Mutating an antibody Fv against a phosphate-binding protein

The target is a bacterial phosphate ABC transporter substrate-binding protein.

Target sequence: MKTAIIIFLSTIMLSTLSSADEYVVISNPKMKDLSTTQIKAIFLKKITVIDSINAVPVNLGAMDPIREKFENKIVEMNFERLKSYWTKEHYIGKRPPVSMQSEESVKTFIKNVEGAIGYINAKNLDNSVKVLYRWSE

Starting Fv, with its heavy and light chains each numbered sequentially: VH: EVQLVQSGAEVKKPGASVKVSCKASGYTFTSYYIHWVRQAPGQGLEWIGYIIVLIRIPTYARKFQGRVTMTADTSTSTVYMELSSLRSEDTAVYYCARSSLFEPSGLDYWGQGTLVTVSS VL: DVQVTQSPSSLSASVGDRVTITCRSSQSLESPEGFGYLSWYLHKPGKAPQLLIYEVSFRASGVPDRFSGSGSGTDFTLTISSLQPEDFATYYCQQSLSVPWTFGQGTKVEIK

The two are predicted to dock like this:
Amino acid sequence: MKTAIIIFLSTIMLSTLSSADEYVVISNPKMKDLSTTQIKAIFLKKITVIDSINAVPVNLGAMDPIREKFENKIVEMNFERLKSYWTKEHYIGKRPPVSMQSEESVKTFIKNVEGAIGYINAKNLDNSVKVLYRWSE
Amino acid sequence: EVQLVQSGAEVKKPGASVKVSCKASGYTFTSYYIHWVRQAPGQGLEWIGYIIVLIRIPTYARKFQGRVTMTADTSTSTVYMELSSLRSEDTAVYYCARSSLFEPSGLDYWGQGTLVTVSS
Amino acid sequence: DVQVTQSPSSLSASVGDRVTITCRSSQSLESPEGFGYLSWYLHKPGKAPQLLIYEVSFRASGVPDRFSGSGSGTDFTLTISSLQPEDFATYYCQQSLSVPWTFGQGTKVEIK
Repeated sequence: MKTAIIIFLSTIMLSTLSSADEYVVISNPKMKDLSTTQIKAIFLKKITVIDSINAVPVNLGAMDPIREKFENKIVEMNFERLKSYWTKEHYIGKRPPVSMQSEESVKTFIKNVEGAIGYINAKNLDNSVKVLYRWSE
Repeated sequence: EVQLVQSGAEVKKPGASVKVSCKASGYTFTSYYIHWVRQAPGQGLEWIGYIIVLIRIPTYARKFQGRVTMTADTSTSTVYMELSSLRSEDTAVYYCARSSLFEPSGLDYWGQGTLVTVSS
Repeated sequence: DVQVTQSPSSLSASVGDRVTITCRSSQSLESPEGFGYLSWYLHKPGKAPQLLIYEVSFRASGVPDRFSGSGSGTDFTLTISSLQPEDFATYYCQQSLSVPWTFGQGTKVEIK
């Protein structure tokens, strides 16, 4: 009885490059490229016009975790600083950005409103909007 | 002056549908949400949903998901709410009301209400 | 869902009385946009509801200054400083932090 021992070394290195979730700042296609400093200034309503186009910043809802990520990364303010900022700005007639309760509403608003700027998870990105900035968490 | 004028009272049988209109005037129609709120006899106010008129995207309370449809017609400045598969507990006064898209305002103007009666 | 609960369910009062209605939320209604996600409404039978207060403490246009709102976090109050004959109605608080928007059960203010 001949016993043939065949040793198969099967090293399937199925390594997926793990990446954090990716997020995008998006705009109406008519908006030019902007720096993160300009995006921050738009969301704080310190800049309201770019190249004769009224800038229209759009937030996700207050409970959306993507909003907290964007505010920390781009606006560089936490909840308490933002509350204090907008409470003070109220007295000179400045109101915070409009809020949308879904990423789909944000995309549709940005597609249809000249000068609109917002943010979504990159997985929900399509070619109807322009990407201004991209980051990972 | 801001006005929201609703269609007249409806009497329906169980299983039917009803479509209530809300015609807006005196303001920029696309700068507002239109909400629908109802009050059943002896009950409080119940939020049904809203539509973002500018982008025509509705959002519904989970209780009504699958039975309600909200649409907007900017050429006539009119929002519609259609409620299907009616039951007797859908008997209520249905209100439309607006809120500002661009700043907090609450539900600052309301339609006169539309009584929908569902009876066998 | 965010729930709001009013207290009391009903009260009897006379013209000139100070009336206080409370609203408690199941979670904080604090806002990074400013003051908070709470509104108050007055409702009389056969009439549409009327906005009294938005963003916790701001009176709607045309609302008399005897109506005031206050509070923060989960606890909010509507105060009528001197009740008038036209103020006998049902009052509702309402949260707008998240969908579904929800109303309190209502507080009926009746003439004594």

All structures and outcomes here come from computation, not from experiment.

Does heavy Ile55Met with light Pro32Ala leave predicted binding better or worse than in the starting design?

Result: Far worse, so the start remains the current lead. Heavy Ile55 rests against target Ser105, Thr108 and Phe109, and light Pro32 against target Ala62 and Phe79. The mutant cannot be placed reliably on the target, so its contacts are unknown, and either mutation could be responsible.

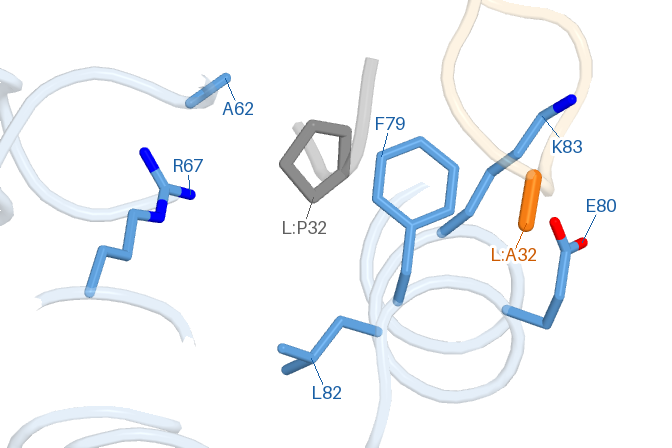
Light Pro32Ala laid onto the earlier pose, with the old side chain gray, the new one orange, and target residues including Ala62 and Phe79 blue. Each close-up shows one of several predicted models, with close polar atoms joined by dashes; a bond that most other predictions lack is treated as absent in the text.

Would light Glu33Ala help or hurt the interaction?

Result: It is predicted to hurt, and is dropped. Light Glu33 forms a salt bridge with target Arg67, hydrogen bonds to target Ser99 and touches target Pro96. Alanine keeps only the Pro96 contact. Heavy Glu103 now meets target Arg95, but that apparently does not repay the lost polar interactions.

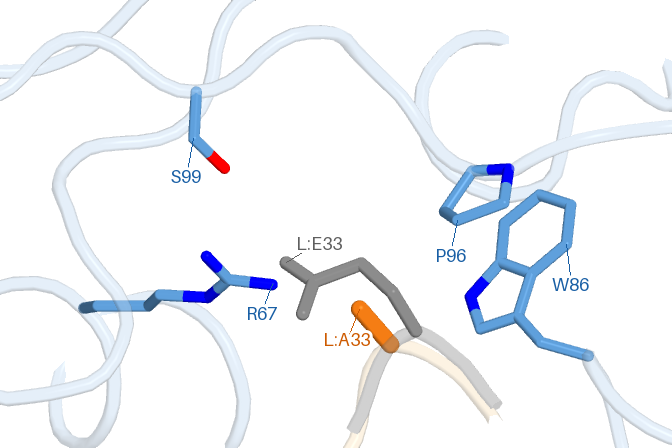
Light Glu33Ala with target Arg67, Trp86, Pro96 and Ser99.

What does heavy Pro104Gln do to binding?

Result: It enhances predicted binding, and the mutant becomes the current lead. Both residues at this CDR-H3 position only graze target Arg95, so the contacts do not explain the gain. Removing proline's ring may let the loop settle more comfortably.

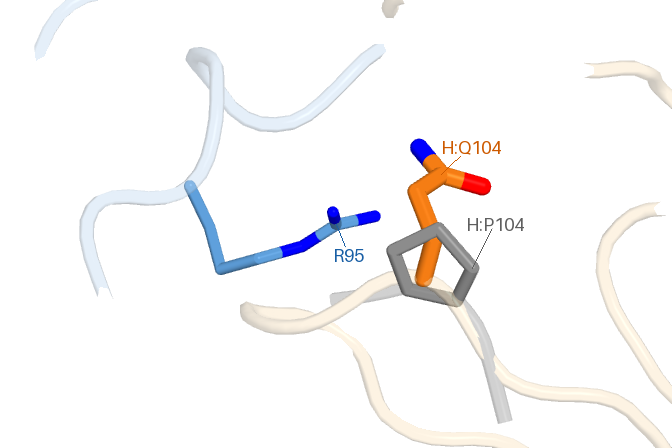
Heavy Pro104Gln beside target Arg95.

How does heavy Gln104Ser with light Ser31Gly fare against the current lead?

Result: It fares far worse in the model and is discarded. Heavy Ser104 gains a hydrogen bond to target Arg95, heavy Phe102 meets target Arg95 and Val98, and heavy Tyr50 reaches target Gln101. Light Ser31 only brushes target Phe79 and Lys83, and glycine keeps just the former. Nearby, light Gly34 and Phe35 lose hold of target Thr87, and light Tyr37 leaves target Ala62. Glycine may loosen CDR-L1, although its effect is not isolated.

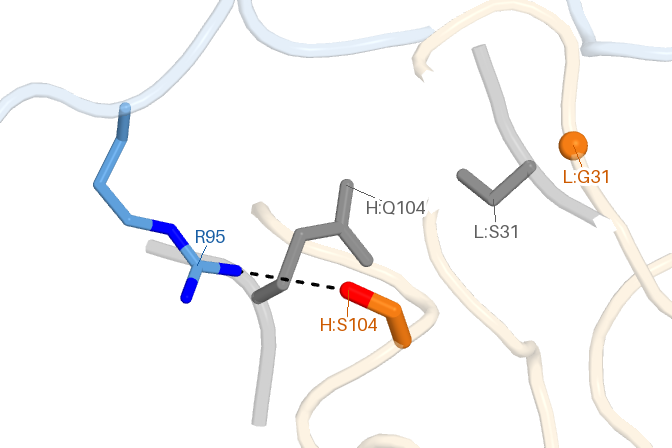
Heavy Gln104Ser and light Ser31Gly with target Arg95, the old binder laid onto the new pose.

Is light Phe35Ile favourable or unfavourable for binding?

Result: Strongly unfavourable, by prediction, so phenylalanine stays. Its ring lies against target Thr87, His90 and Tyr91, whereas isoleucine merely skims target Pro96. Light Gly34 loses its backbone hydrogen bond to target Thr87 and light Tyr37 leaves target Ala62, though light Pro32 gains a backbone hydrogen bond with target Lys83. This helical surface seems to suit a broad ring better than a short, branched side chain.

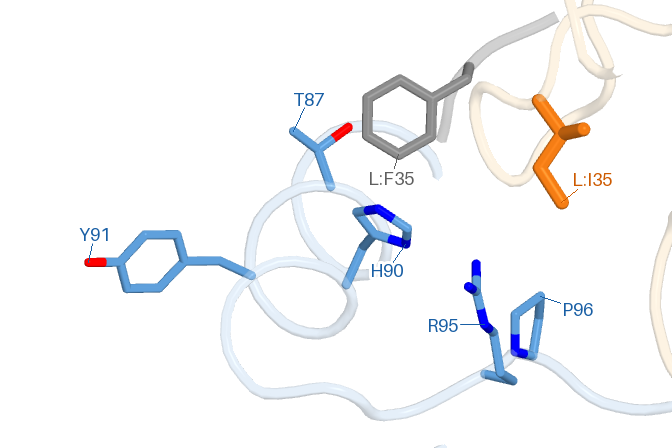
Light Phe35Ile with target Thr87, His90, Tyr91 and Pro96.

Is binding better or worse with light Glu30Phe and light Tyr37Ile?

Result: Far worse as computed, and neither is kept. In the current lead, light Glu30 lies on target Phe79 and pairs with target Lys83, while light Tyr37 touches target Ala62. No dependable pose emerges for the mutant. Phenylalanine cannot form the salt bridge, which is one plausible cost, but the isoleucine may also contribute.

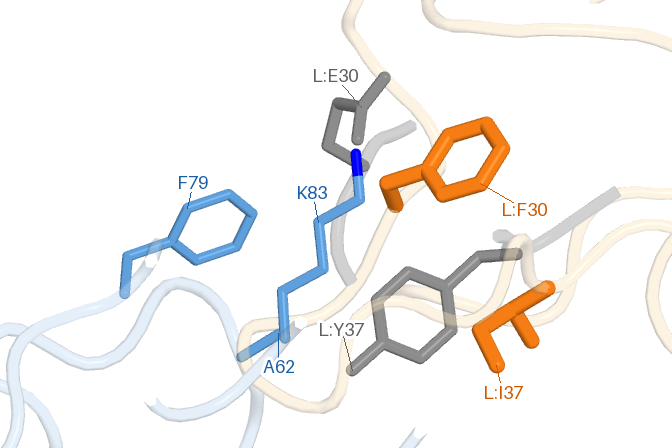
Light Glu30Phe and Tyr37Ile with target Ala62, Phe79 and Lys83.

Would light Glu33Tyr help or hurt?

Result: Neither, really; predicted binding is about equal, and the current lead stands. Tyrosine gives up the salt bridge to target Arg67 but nestles among target Arg67, Glu71, Leu82, Trp86, Pro96 and Pro97, hydrogen bonding to Glu71. Heavy Glu103 takes over the salt bridge, and heavy Leu101 and Phe102 engage target Ser99 and Pro96. Meanwhile light Pro32 leaves target Ala62, and light Gly34 loses its bond to target Thr87. The gains and losses appear to cancel.

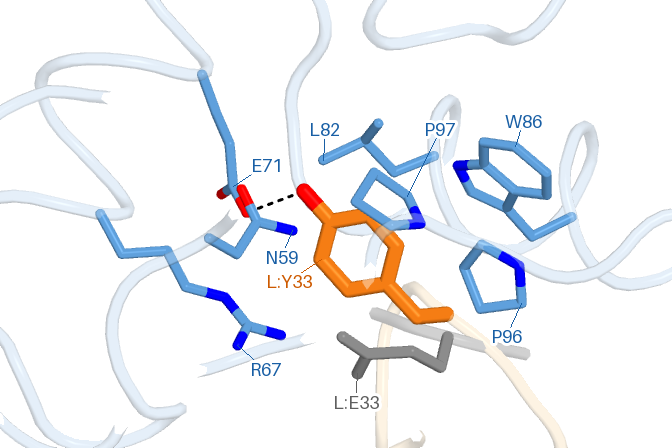
Light Glu33Tyr with target Arg67, Glu71, Leu82, Trp86, Pro96 and Pro97.

What do heavy Ile55Thr and light Phe35Thr together do to binding?

Result: They greatly impair modelled binding and are rejected. Heavy Ile55 covers target Thr108 and Phe109, and light Phe35 covers target Thr87, His90 and Tyr91. With a small polar residue at both sites, the complex cannot be modelled with confidence. Given the light Phe35Ile result, losing the ring could be enough to explain this.

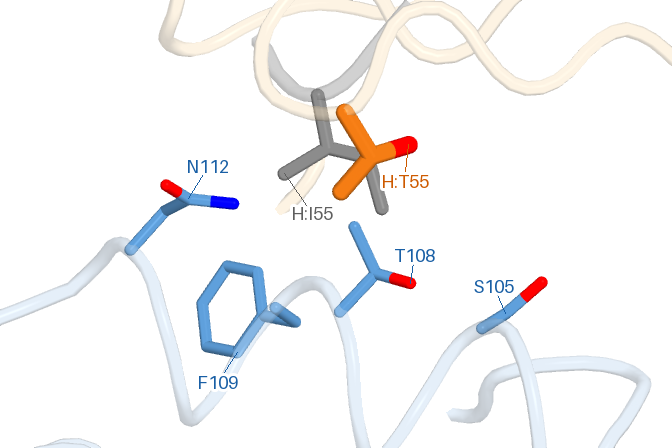
Heavy Ile55Thr with target Ser105, Thr108, Phe109 and Asn112.

How does the mutant carrying heavy Glu103Arg and light Glu33Asp fare?

Result: It is predicted to fare better, and becomes the current lead. Light Asp33 keeps the salt bridge to target Arg67 and the contact with target Pro96. Heavy residue 103 only grazes target Arg95 before and after, and light Gly34 loses its bond to target Thr87. The contacts offer no clear explanation. A shorter acid might hold the same partner with less flexibility, but neither mutation can be credited alone.

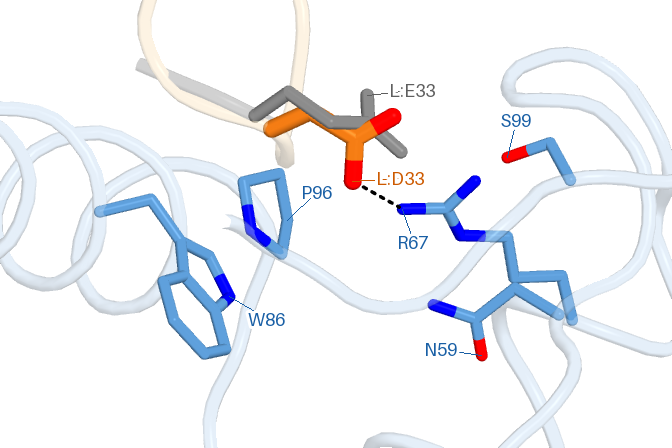
Light Glu33Asp with target Arg67, Trp86, Pro96 and Ser99.

Is heavy Arg103Ser with light Gly34Tyr favourable or unfavourable?

Result: Unfavourable in the prediction, so both are dropped. Heavy residue 103 stays at the fringe of target Arg95. Light Gly34 sits close to target Lys83, Trp86 and Thr87, while tyrosine brushes only Lys83. Light Glu30 also loses its packing against target Phe79, and light Pro32 leaves target Ala62. A bulky replacement for glycine may distort CDR-L1, though losing the arginine could matter too.

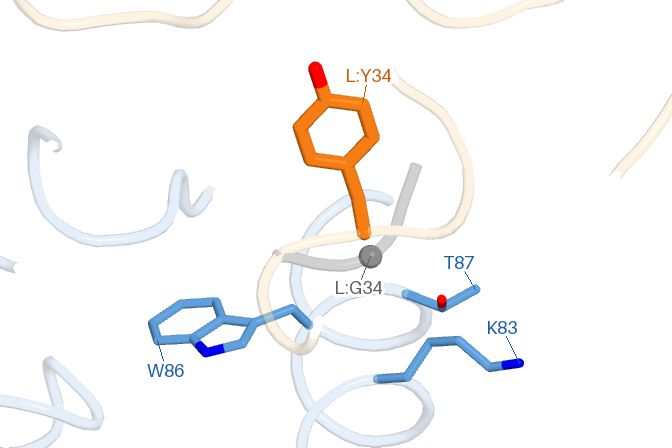
Light Gly34Tyr with target Lys83, Trp86 and Thr87.

Do light Glu30Asp and light Tyr37Lys leave binding better or worse?

Result: Better as modelled, and both join the current lead. Light Asp30 preserves the contact with target Phe79 and the salt bridge to target Lys83. Light Lys37 gives up tyrosine's contact with target Ala62 and sits near target Arg95, where like charges would normally repel. Elsewhere, heavy Ile52 gains target Met100. That contact or the shorter acid may help, but the cause is unresolved.

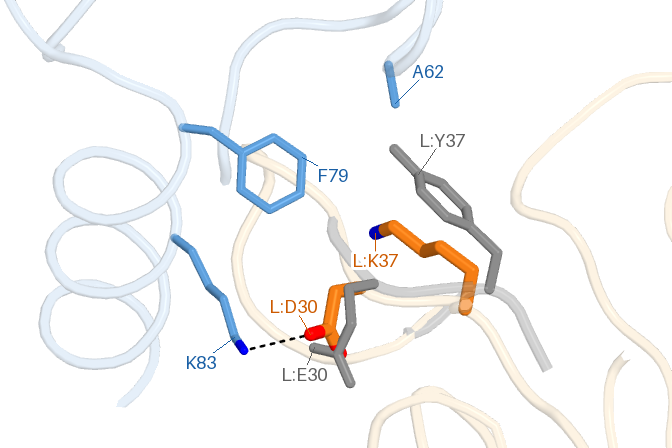
Light Glu30Asp and Tyr37Lys with target Ala62, Phe79 and Lys83.

Would light Phe58Leu help or hurt the interaction?

Result: Neither; computed binding hardly moves, and phenylalanine is retained. Both side chains at this CDR-L2 position lean on target His90, which suggests that this contact does not require an aromatic ring.

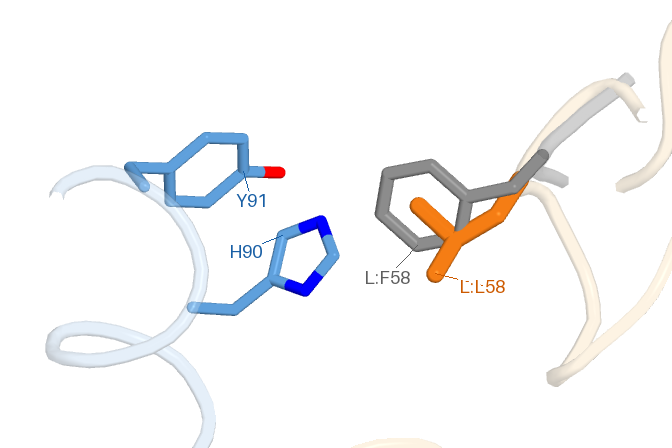
Light Phe58Leu with target His90 and Tyr91.

What happens to binding with heavy Tyr50Ala and light Pro32Leu?

Result: Predicted binding is greatly impaired, and the current lead is unchanged. Alanine removes the faint contact of heavy Tyr50 with target Gln101. Light Pro32 fits among target Ala62, Arg67, Phe79 and Leu82, whereas leucine keeps only Arg67 and Phe79. Leucine may fit this spot less well, though removing the large tyrosine could also unsettle the Fv.

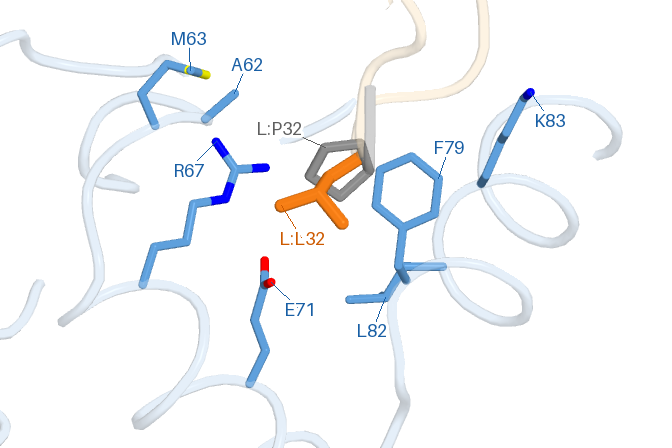
Light Pro32Leu with target Ala62, Arg67, Phe79 and Leu82.

How does heavy Tyr33Val with light Ser31Gly compare with the current lead?

Result: It fares far worse by computation and is set aside. Valine loses the slight contact of heavy Tyr33 with target Val98 and Ser99. Light Gly31 still skims target Phe79 and Lys83, but no longer Ala62. Light Asp33 loses its salt bridge to target Arg67 while gaining a backbone hydrogen bond to target Thr87, and light Asp30 and Pro32 slip off target Phe79 and Leu82, respectively. This glycine again accompanies a disturbed CDR-L1, hinting that serine supports the loop's shape.

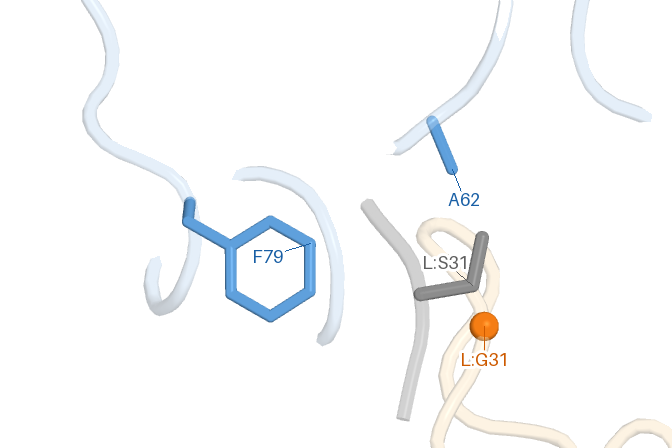
Light Ser31Gly with target Ala62 and Phe79.

Is heavy Ile55Val favourable or unfavourable?

Result: Neither; it looks neutral in the model, and isoleucine stays. The shorter valine keeps target Phe109 but no longer reaches target Thr108. Heavy Phe102 also leaves target Phe109, and light Leu97 leaves target Met63. A nonpolar contact with Phe109 may be enough at this CDR-H2 position.

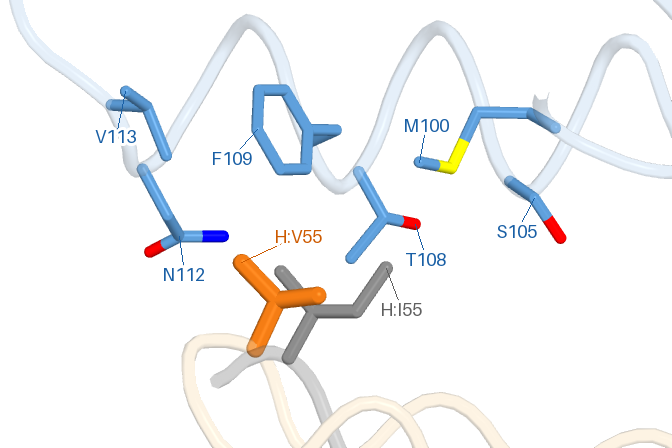
Heavy Ile55Val with target Met100, Ser105, Thr108 and Phe109.

Is binding better or worse with heavy Tyr33Asn and light Pro32Arg?

Result: Neither; predicted binding looks about equal, and the pair is not adopted. Heavy Asn33 loses tyrosine's faint contact with target Val98 and Ser99. Light Arg32 keeps target Arg67 and Phe79 but not Leu82, forms a salt bridge with target Glu71, and hydrogen bonds to the backbones of target Ala62 and Lys83. Heavy Tyr50 gains target Gln101, while light Leu97 and Ser98 gain target Ala62 and Met63. These additions may offset losing proline and placing a positive charge beside target Arg67.

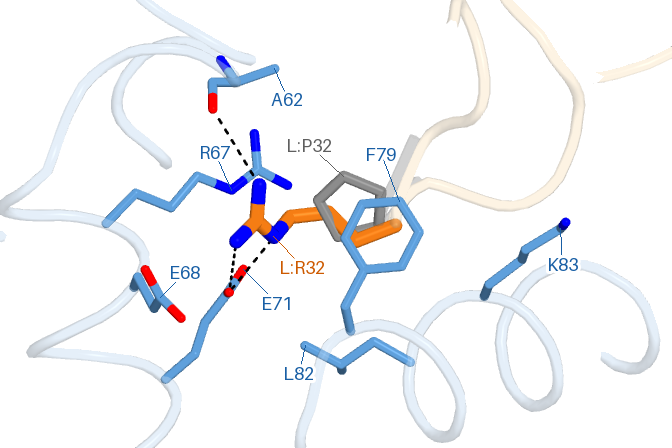
Light Pro32Arg with target Ala62, Arg67, Glu71, Phe79 and Lys83.

Would heavy Leu54Met with heavy Ile55Leu help or hurt?

Result: Neither, really; expected binding is similar, so the current lead holds. Heavy Met54 meets target Phe109 just as leucine does. Heavy Leu55 keeps target Thr108 and Phe109 and adds Met100 and Ser105, while heavy Ile57 gains target Glu104. Heavy Ile52 loses target Met100, and light Lys37 is no longer close to target Arg95. This patch seems to tolerate some reshuffling of nonpolar side chains.

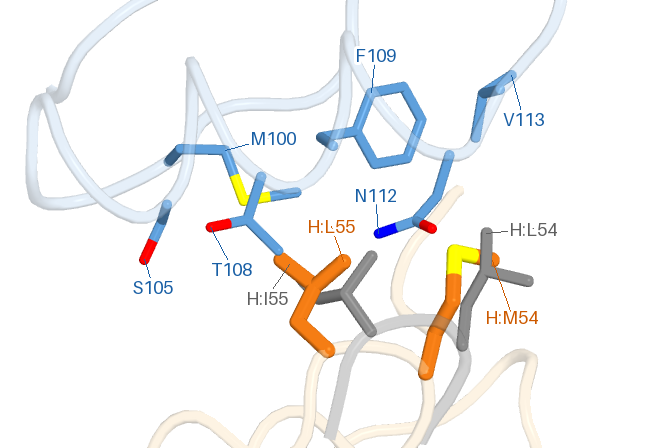
Heavy Leu54Met and Ile55Leu with target Met100, Ser105, Thr108 and Phe109.

Which design comes out best overall?

The best carries heavy Glu103Arg and Pro104Gln with light Glu30Asp, Glu33Asp and Tyr37Lys. It is predicted to bind far better than the start, and its interface is modelled with confidence.

Final sequence: VH: EVQLVQSGAEVKKPGASVKVSCKASGYTFTSYYIHWVRQAPGQGLEWIGYIIVLIRIPTYARKFQGRVTMTADTSTSTVYMELSSLRSEDTAVYYCARSSLFRQSGLDYWGQGTLVTVSS VL: DVQVTQSPSSLSASVGDRVTITCRSSQSLDSPDGFGKLSWYLHKPGKAPQLLIYEVSFRASGVPDRFSGSGSGTDFTLTISSLQPEDFATYYCQQSLSVPWTFGQGTKVEIK

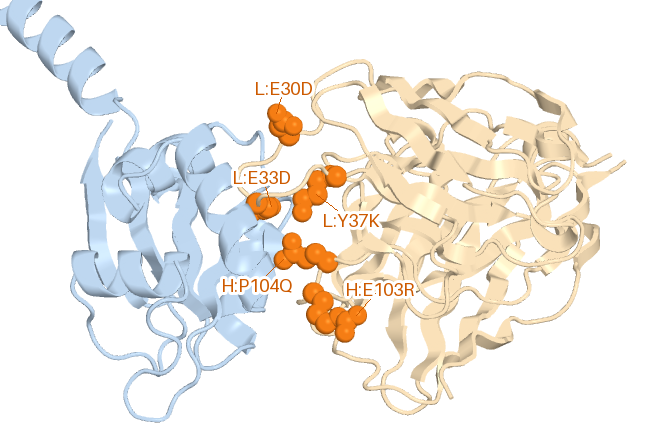
The whole final complex, with the target pale blue, the binder pale orange, and side chains that differ from the start as orange spheres.

What does this target want from a binder?

The predictions favour a CDR-L1 that combines acids with close packing. Light Asp30 and Asp33 pair with target Lys83 and Arg67, though each aspartate arrives alongside another mutation, so its advantage over glutamate is uncertain. At light 33, a well-packed tyrosine matches glutamate, while alanine falls short. Light Phe35 has the clearest need for its ring, which lies on target Thr87, His90 and Tyr91. Light Pro32 suits the surface around target Phe79, and arginine, which reaches target Glu71, is tolerated there in a double mutant. Outside this loop, light Glu55 pairs with target Arg95, and either phenylalanine or leucine at light 58 covers target His90.

On the heavy chain, the favoured design sets nonpolar residues at 52, 54, 55, 57, 101 and 102 against target Val98, Met100, Ser105, Thr108 and Phe109. Valine or leucine can serve at heavy 55, while methionine and threonine appear only in double mutants that fare far worse. Glutamine is preferred to proline at heavy 104 despite making little contact.

The predictions argue against replacing light Phe35 with a small branched residue or trimming light 33 to alanine. Less certainly, since the evidence comes from paired mutations, they also argue against phenylalanine at light 30, glycine at light 31, alanine or leucine at light 32, and tyrosine at light 34.